# Reshaping a nanobody interface on a GIN domain protein

A glutamate on one of the target's strands, with a tyrosine and an arginine nearby, marks the site considered here. The target is a putative auto-transporter adhesin head GIN domain-containing protein from unclassified Bacteroidota, possibly just one domain of it, and the binder is a 113-residue nanobody. Every structure and binding outcome below was predicted by computation, and none was measured.

Target sequence: MKAKSIFCLAVFAMSVMLLSNCKKDRTKHSREISDAQNIRGIVVEGSWSVYLRQGEQSSAKIEYSAFLDDKIEARVDNDGYLYLKVRRSIGITRDDLKAIVTIPKIEYIKASGASHIHSEGVFEGKANKIELNGASKINSLTYRGNDIDMTLNGASRCNMSGVAERAKIEANGSSEATMPDFTTKTLEIYLNGSSDAFITITERATGKLSGASKLRYRGNADLSGVQLSGASSIQKAE

Starting nanobody: DVQLQASGGGSVQAGGSLRLSCVASQNVDSIPAVGWYRQVPGSQRERVALILADDIEYAGSVEGRFTISRDNAKNSIYLQMNNLKPEDSAVYYCRATLDRPYWGQGTQVTVSS

Structure prediction before any mutation:
């Protein structure tokens, strides 16, 4: 008798456990989100790849690997906020969780964990709020509106373009707001820790920089309202 | 920066076909959004076709007649336009959105009745 019979019994138990742990079912499942008629904002938690497009009829679809079937929450609440969450699980990559969302306007974005947001189109608005936490990222979003408030925490990153009348940016930890093609008339800015921002300002800025934070800016603006402390700095870019 | 070079426009009679091409300066498989827009003088550009991740969307006026595709080996995005109508006459632009939107130069399409 070859050693394969003993190998199959003891190693079969270990191999079944190891194969089960290594053989995640990554077959793609797809699901349309019901009641997605009036999405006004998005709350994302986990390791999602979110693809937004501007369009007049709201819709949302998720695509996910089958091993996550019992771990996903994807729903729109009564206030029009789309929730995309996944229970904490080991071995999730962004290829395992994808959302494709059509939304006419974005009032609110909150992203936590390691989620990435891409967008296509121009998102208009009157007053808009963005909150990024953990290692979440907005890779591209074009905004045209009046007021936008952004809070970046942890190691989050925001890359936006467009225009505003007033922007407020608070960045903490090692967060980055890389927005040289975003033009605002006024900026209220708070950078702490080792956070950085790059933005175009046409009239004035106020706020406070601390730690080892850095503001780079384009435009002819009055920056005298920005207090500096620690090893923080302001640099006019070309 | 992504540079885009559009080509393939021209004149054609109604009912004819054209294929537009757009060559990118980098691999198109790494670009989350690629698409085609068109503009008639005096109007804003309108989105005609979009690939967002793997999801494809068309404007209603061209659905069933136009097909967008990409060829990652050639860094190219295509728009196959069949059964062309005079109202399809416009300057066509390819667009790619990575860290920000990038536009190709326009290519004129003229459809005579």
């Amino acid at each position: 008798m070859k050693a394969k019979s003993i190998f199959c019994l003891a190693v079969f138990a270990m191999s079944v456990m190891l194969l089960s742990n290594c053989k995640k079912d990554r077959t793609k499942h797809s699901r349309e989100i019901s009641d997605a008629q009036n999405i006004r904002g998005i709350v994302v938690e986990g390791s999602w790849s979110v693809y937004l497009r501007q369009g007049e009829q709201s819709s949302a679809k998720i695509e996910y690997s089958a091993f996550l079937d019992d771990k996903i929450e994807a729903r729109v609440d009564n206030d029009g906020y789309l929730y995309l969450k996944v229970r904490r699980s080991i071995g999730i990559t962004r290829d395992d969780l994808k959302a494709i969302v059509t939304i006419p306007k974005i009032e609110y974005i909150k992203a936590s964990g390691a989620s990435h947001i891409h967008s296509e189109g121009v998102f208009e608005g009157k007053a808009n709020k963005i909150e990024l936490n953990g290692a979440s990222k907005i890779n591209s979003l074009t905004y045209r509106g009046n007021d936008i408030d952004m809070t970046l925490n942890g190691a989050s990153r925001c890359n936006m373009s467009g225009v505003a009348e007033r922007a407020k940016i608070e960045a903490n930890g090692s967060s980055e707001a890389t927005m040289p093609d975003f033009t605002t008339k006024t900026l209220e800015i708070y950078l702490n820790g080792s956070s950085d921002a790059f933005i175009t300002i046409t009239e004035r800025a106020t706020g406070k920089l601390s730690g080892a934070s850095k503001l780079r800016y384009r435009g002819n603006a009055d920056l005298s309202g920005v207090q500096l402390s620690g090893a923080s700095s302001i640099q006019k870019a070309e | 920066d992504v540079q885009l070079q559009a080509s393939g426009g021209g004149s054609v009679q109604a009912g004819g076909s054209l294929r537009l091409s757009c060559v990118a300066s980098q691999n198109v498989d790494s670009i989350p959004a690629v698409g085609w827009y068109r503009q008639v003088p005096g109007s804003q550009r309108e989105r005609v076709a979009l690939i967002l991740a793997d999801d494809i969307e068309y404007a209603g006026s061209v659905e069933g007649r136009f097909t967008i595709s990409r060829d990652n080996a050639k860094n190219s995005i295509y728009l196959q336009m069949n059964n062309l109508k005079p109202e399809d006459s416009a300057v066509y632009y390819c667009r790619a959105t990575l860290d920000r939107p990038y536009w190709g130069q326009g290519t004129q399409v003229t459809v005579s009745s």

Numbering is sequential along each chain, with no antibody scheme applied. In the starting model, the target's Glu120 was surrounded by the binder's Ala33, Tyr37, Leu50, Arg95 and Thr97. CDR2 lay against the target's Tyr51 and Arg53, while CDR3 reached toward its Asp181. Each trial modified the running best, initially this design.

## Trial 1: D99G + R100N

With D99G + R100N in CDR3, computed binding went down. Gly99, like the aspartate before it, only grazed the target's Asn139, Ser140 and Asn159. Neutral Asn100 could not keep the arginine's salt bridge to target Asp181, and binder Pro32 also lost its packing on target Tyr51. The missing charge pair may have mattered, though glycine could also have loosened the loop.

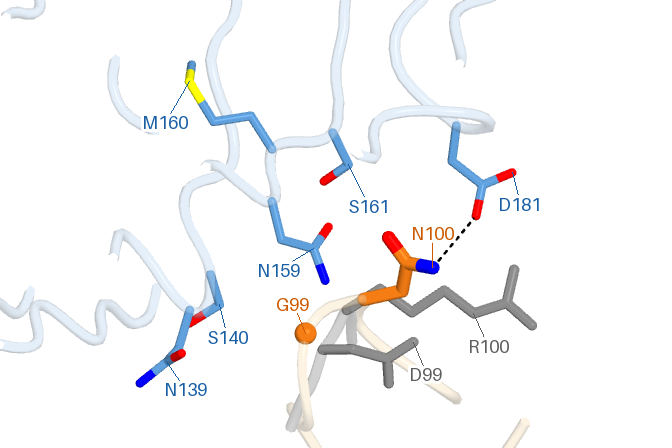
D99G + R100N near target Asn139, Ser140, Asn159 and Asp181, with old side chains gray, new ones orange and target residues blue. These views use one predicted model apiece and draw its polar contacts as dashes; the discussion ignores those that don't recur across predictions.

## Trial 2: R100Y

R100Y, alone in CDR3, came out far behind in the prediction. Tyrosine removed the positive charge that had paired with target Asp181, a plausible cost. However, the complex could not be modelled reliably, so there were no new contacts to interpret.

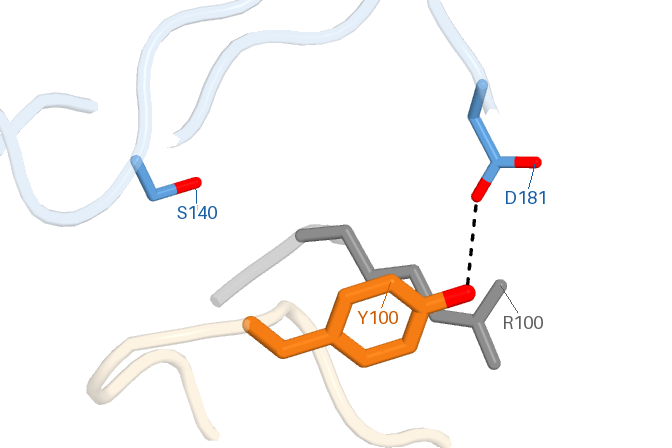
R100Y with target Ser140 and Asp181.

## Trial 3: L52M

The CDR2 substitution L52M was superior by the score and became the running best. The binder's leucine had rested on target Tyr51 and Arg53. Methionine kept Tyr51 and gave up Arg53, but reached the target's own Leu52, His118, Ser119 and Glu120. Its longer, flexible side chain apparently fitted across the neighbouring strands well enough to offset a lost salt bridge between binder Asp54 and target Lys98.

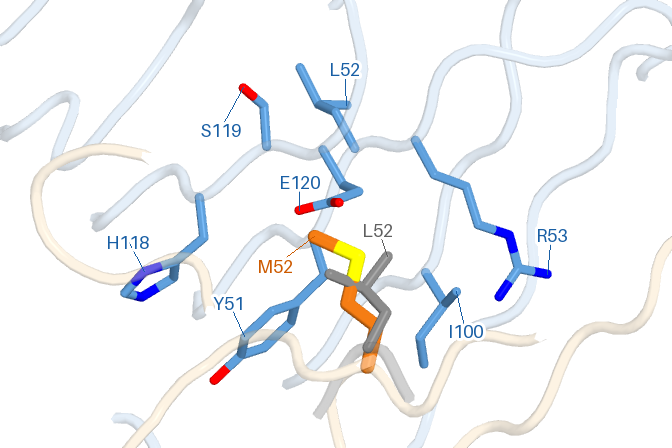
L52M among target Tyr51, Leu52, Arg53, His118, Ser119 and Glu120.

## Trial 4: R100Y

Tried on the Met52 background, R100Y lowered computed binding. Here the binder's Arg100 merely brushed target Ser140 and Asp181, whereas tyrosine packed against Asp181. That added contact did not explain the decline. Perhaps a positive charge near the aspartate was useful even without a steady salt bridge.

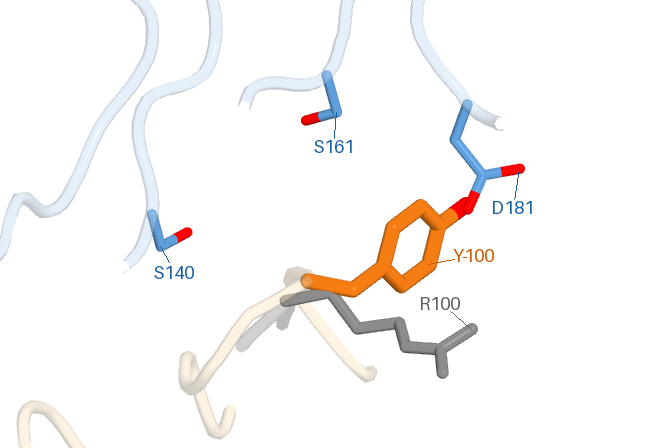
R100Y beside target Ser140, Ser161 and Asp181.

## Trial 5: M52F + R95K

Combining M52F in CDR2 with R95K in CDR3 gave a design inferior by the score. Phenylalanine retained methionine's partners and added target Arg53, and lysine preserved the salt bridge to target Glu120. Binder Asp55, however, lost its bridge to Arg53. A rigid ring might have disturbed that pairing, but this trial alone could not separate the substitutions.

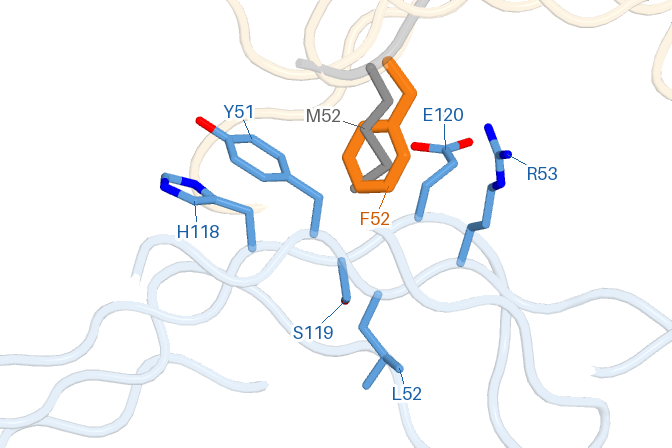
M52F with target Tyr51, Leu52, Arg53, His118, Ser119 and Glu120.

## Trial 6: R95K

R95K by itself came out ahead in the prediction and was carried forward. Lysine kept arginine's salt bridge to target Glu120 and also packed against that residue, suggesting that the slimmer side chain fitted this crowded spot better. The result pointed to Phe52 as the likely liability in trial 5.

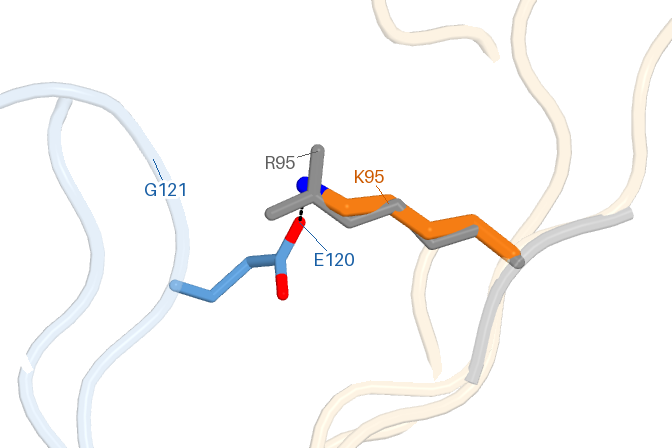
R95K next to target Glu120 and Gly121.

## Trial 7: M52Y + K95N

Computed binding fell sharply with M52Y in CDR2 and K95N in CDR3. No trustworthy pose emerged. A bulky ring had replaced the methionine spanning the target's strands, and a short, neutral amide had replaced the lysine paired with target Glu120. Either could have been responsible.

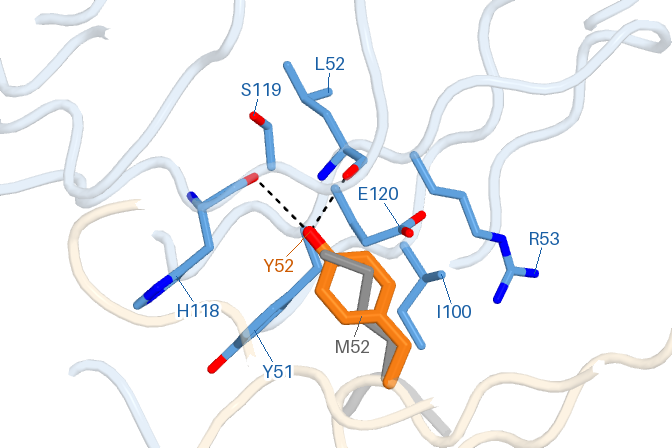
M52Y amid target Tyr51, Leu52, Arg53, His118 and Glu120.

## Trial 8: E57D

E57D in CDR2 was about level by the score and was not kept. Glutamate had both packed on target Arg53 and formed a salt bridge with it; the shorter aspartate only packed. Elsewhere, binder Pro32 regained target Tyr51, while binder Asp99 lost a backbone hydrogen bond to target Ser140. These shifts may have cancelled, or the salt bridge may have contributed little.

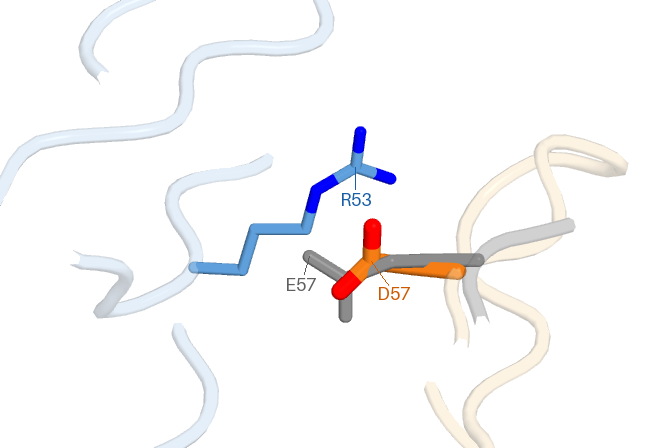
E57D beside target Arg53.

## Trial 9: P101N

Computed binding went up with P101N in CDR3, making this the running best. Proline had made no lasting contact, whereas asparagine's polar amide suited target Thr142, to which it formed a hydrogen bond. The binder's framework Arg47 also gained a salt bridge to target Glu120.

Together these gains seemingly outweighed the losses: binder Asp55 stopped packing on target Ile100, and Glu120 lost its packing with binder Lys95 and its hydrogen bond with binder Thr97.

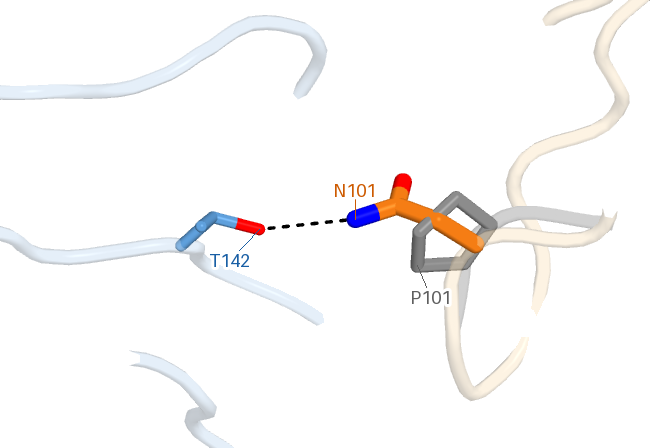
P101N with target Thr142.

## Trial 10: A33P + D55K

A33P in CDR1 together with D55K in CDR2 was far inferior by the score. Ala33 had packed on target Glu120, and Asp55 had formed salt bridges with target Arg53 and Lys61. Lysine would be expected to repel those basic residues, and proline could have distorted CDR1. Without a dependable model of the complex or separate substitutions, neither explanation could be confirmed.

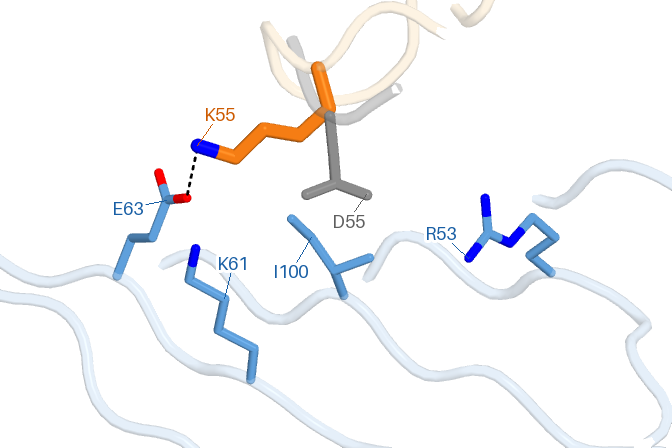
D55K near target Arg53, Lys61, Glu63 and Ile100.

## Trial 11: E57Y + T97A

E57Y in CDR2 plus T97A in CDR3 came out ahead in the prediction, and both were retained. Tyr57 packed on target Arg53 without glutamate's salt bridge; an aromatic face is generally a good partner for arginine. Ala97, like threonine, only skimmed target Ser119, Glu120 and Ser140.

The surroundings shifted too. Binder Pro32 picked up target Tyr51, and binder Met52 traded His118 for Arg53. Binder Asp55 lost its bridge to Arg53, binder Asp99 lost a backbone hydrogen bond to target Asn159, and binder Arg47 came close to the like-charged Arg53. Better packing may have prevailed, but neither substitution could be credited alone.

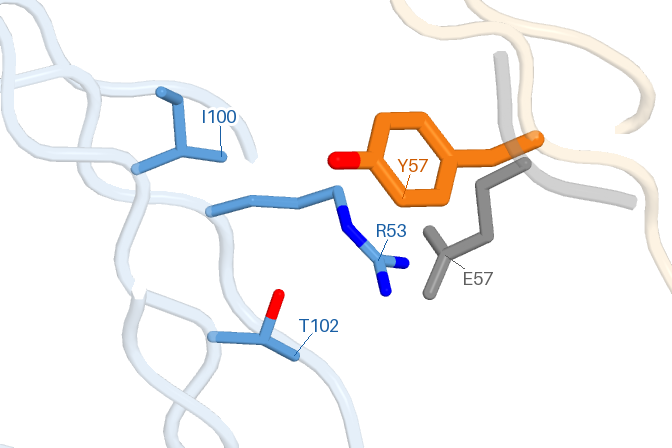
E57Y with target Arg53, Ile100 and Thr102.

## Trial 12: D99N

D99N in CDR3 left computed binding essentially unchanged and was not adopted. Aspartate and asparagine made the same main-chain hydrogen bond with the backbone of target Ser140, which probably explains why removing the charge mattered little.

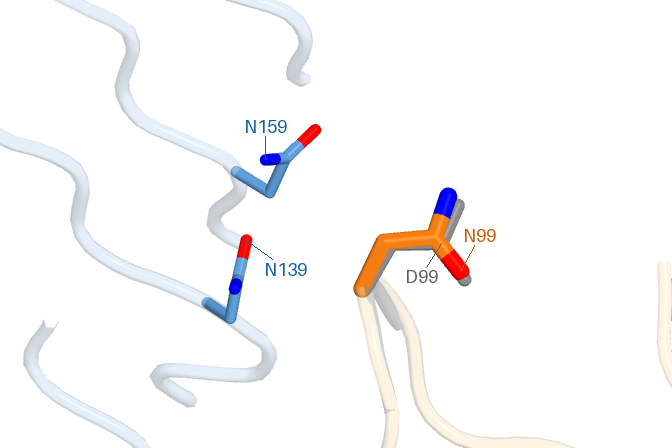
D99N near target Asn139 and Asn159.

## Trial 13: L98Q

The CDR3 substitution L98Q roughly tied in the prediction, so the running best stood. Both leucine and glutamine had only fleeting contact with target Asn139 and Ser140, suggesting that polarity made little difference at this peripheral position.

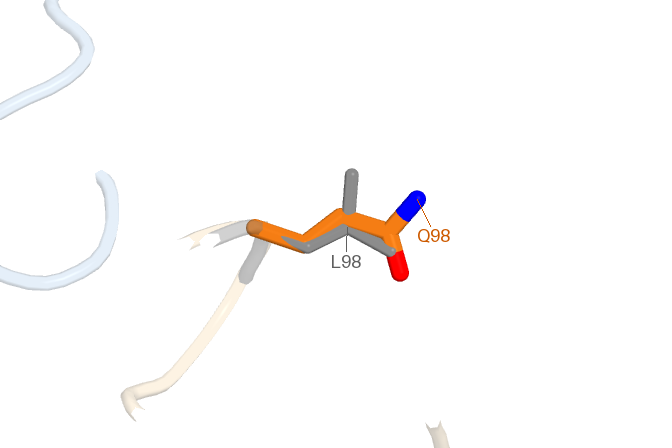
L98Q, with no target residue near enough to be drawn.

## Trial 14: P32D

With P32D in CDR1, computed binding dropped steeply. Proline had packed on target Tyr51 and His118. Aspartate still touched His118 and added a hydrogen bond to it, but lost Tyr51, while binder Met52 lost its packing on target Leu52 and Arg53. The polar bond was apparently a poor exchange for a nonpolar ring that may also have held the loop in shape.

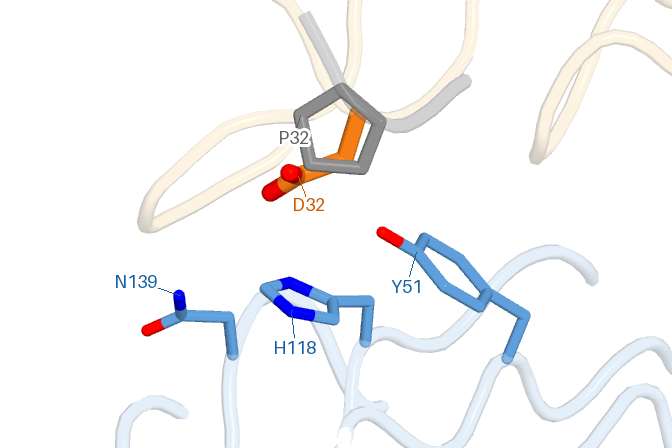
P32D beside target Tyr51, His118 and Asn139.

## The final design

The overall best came from trial 11 and carried L52M + E57Y + R95K + T97A + P101N. It was far superior to the start by the score, and its interface was predicted with confidence.

Final nanobody: DVQLQASGGGSVQAGGSLRLSCVASQNVDSIPAVGWYRQVPGSQRERVALIMADDIYYAGSVEGRFTISRDNAKNSIYLQMNNLKPEDSAVYYCKAALDRNYWGQGTQVTVSS

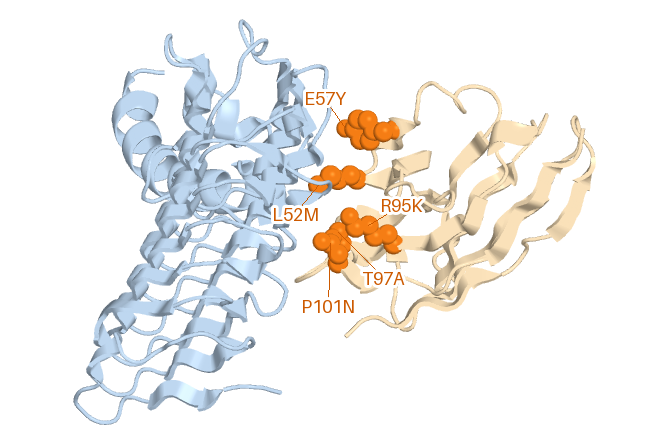
The whole final complex, with the target pale blue, the binder pale orange and side chains that differ from the start as orange spheres.

## What this target wants

The predictions favored surrounding target Glu120 with complementary binder residues: lysine over arginine at position 95, a salt bridge from Arg47, a hydrogen bond from Tyr37, and packing from Ala33 and Leu50. Across the target's Tyr51, His118 and neighbouring strands, they favored nonpolar cover from Pro32 and a flexible Met52.

Around the basic patch, the best model paired binder Asp55 with target Lys61 and laid binder Tyr57 on target Arg53, although Tyr57 was only tested alongside Ala97. In CDR3, the predictions favored asparagine at 101 for target Thr142 and keeping Arg100, while positions 98 and 99 tolerated glutamine and asparagine, respectively.

They argued against aspartate at binder position 32, tyrosine at 100 and probably aromatic rings at 52. Asn95, Pro33, Lys55, Gly99 and Asn100 also warrant caution, though each appeared only in a paired substitution.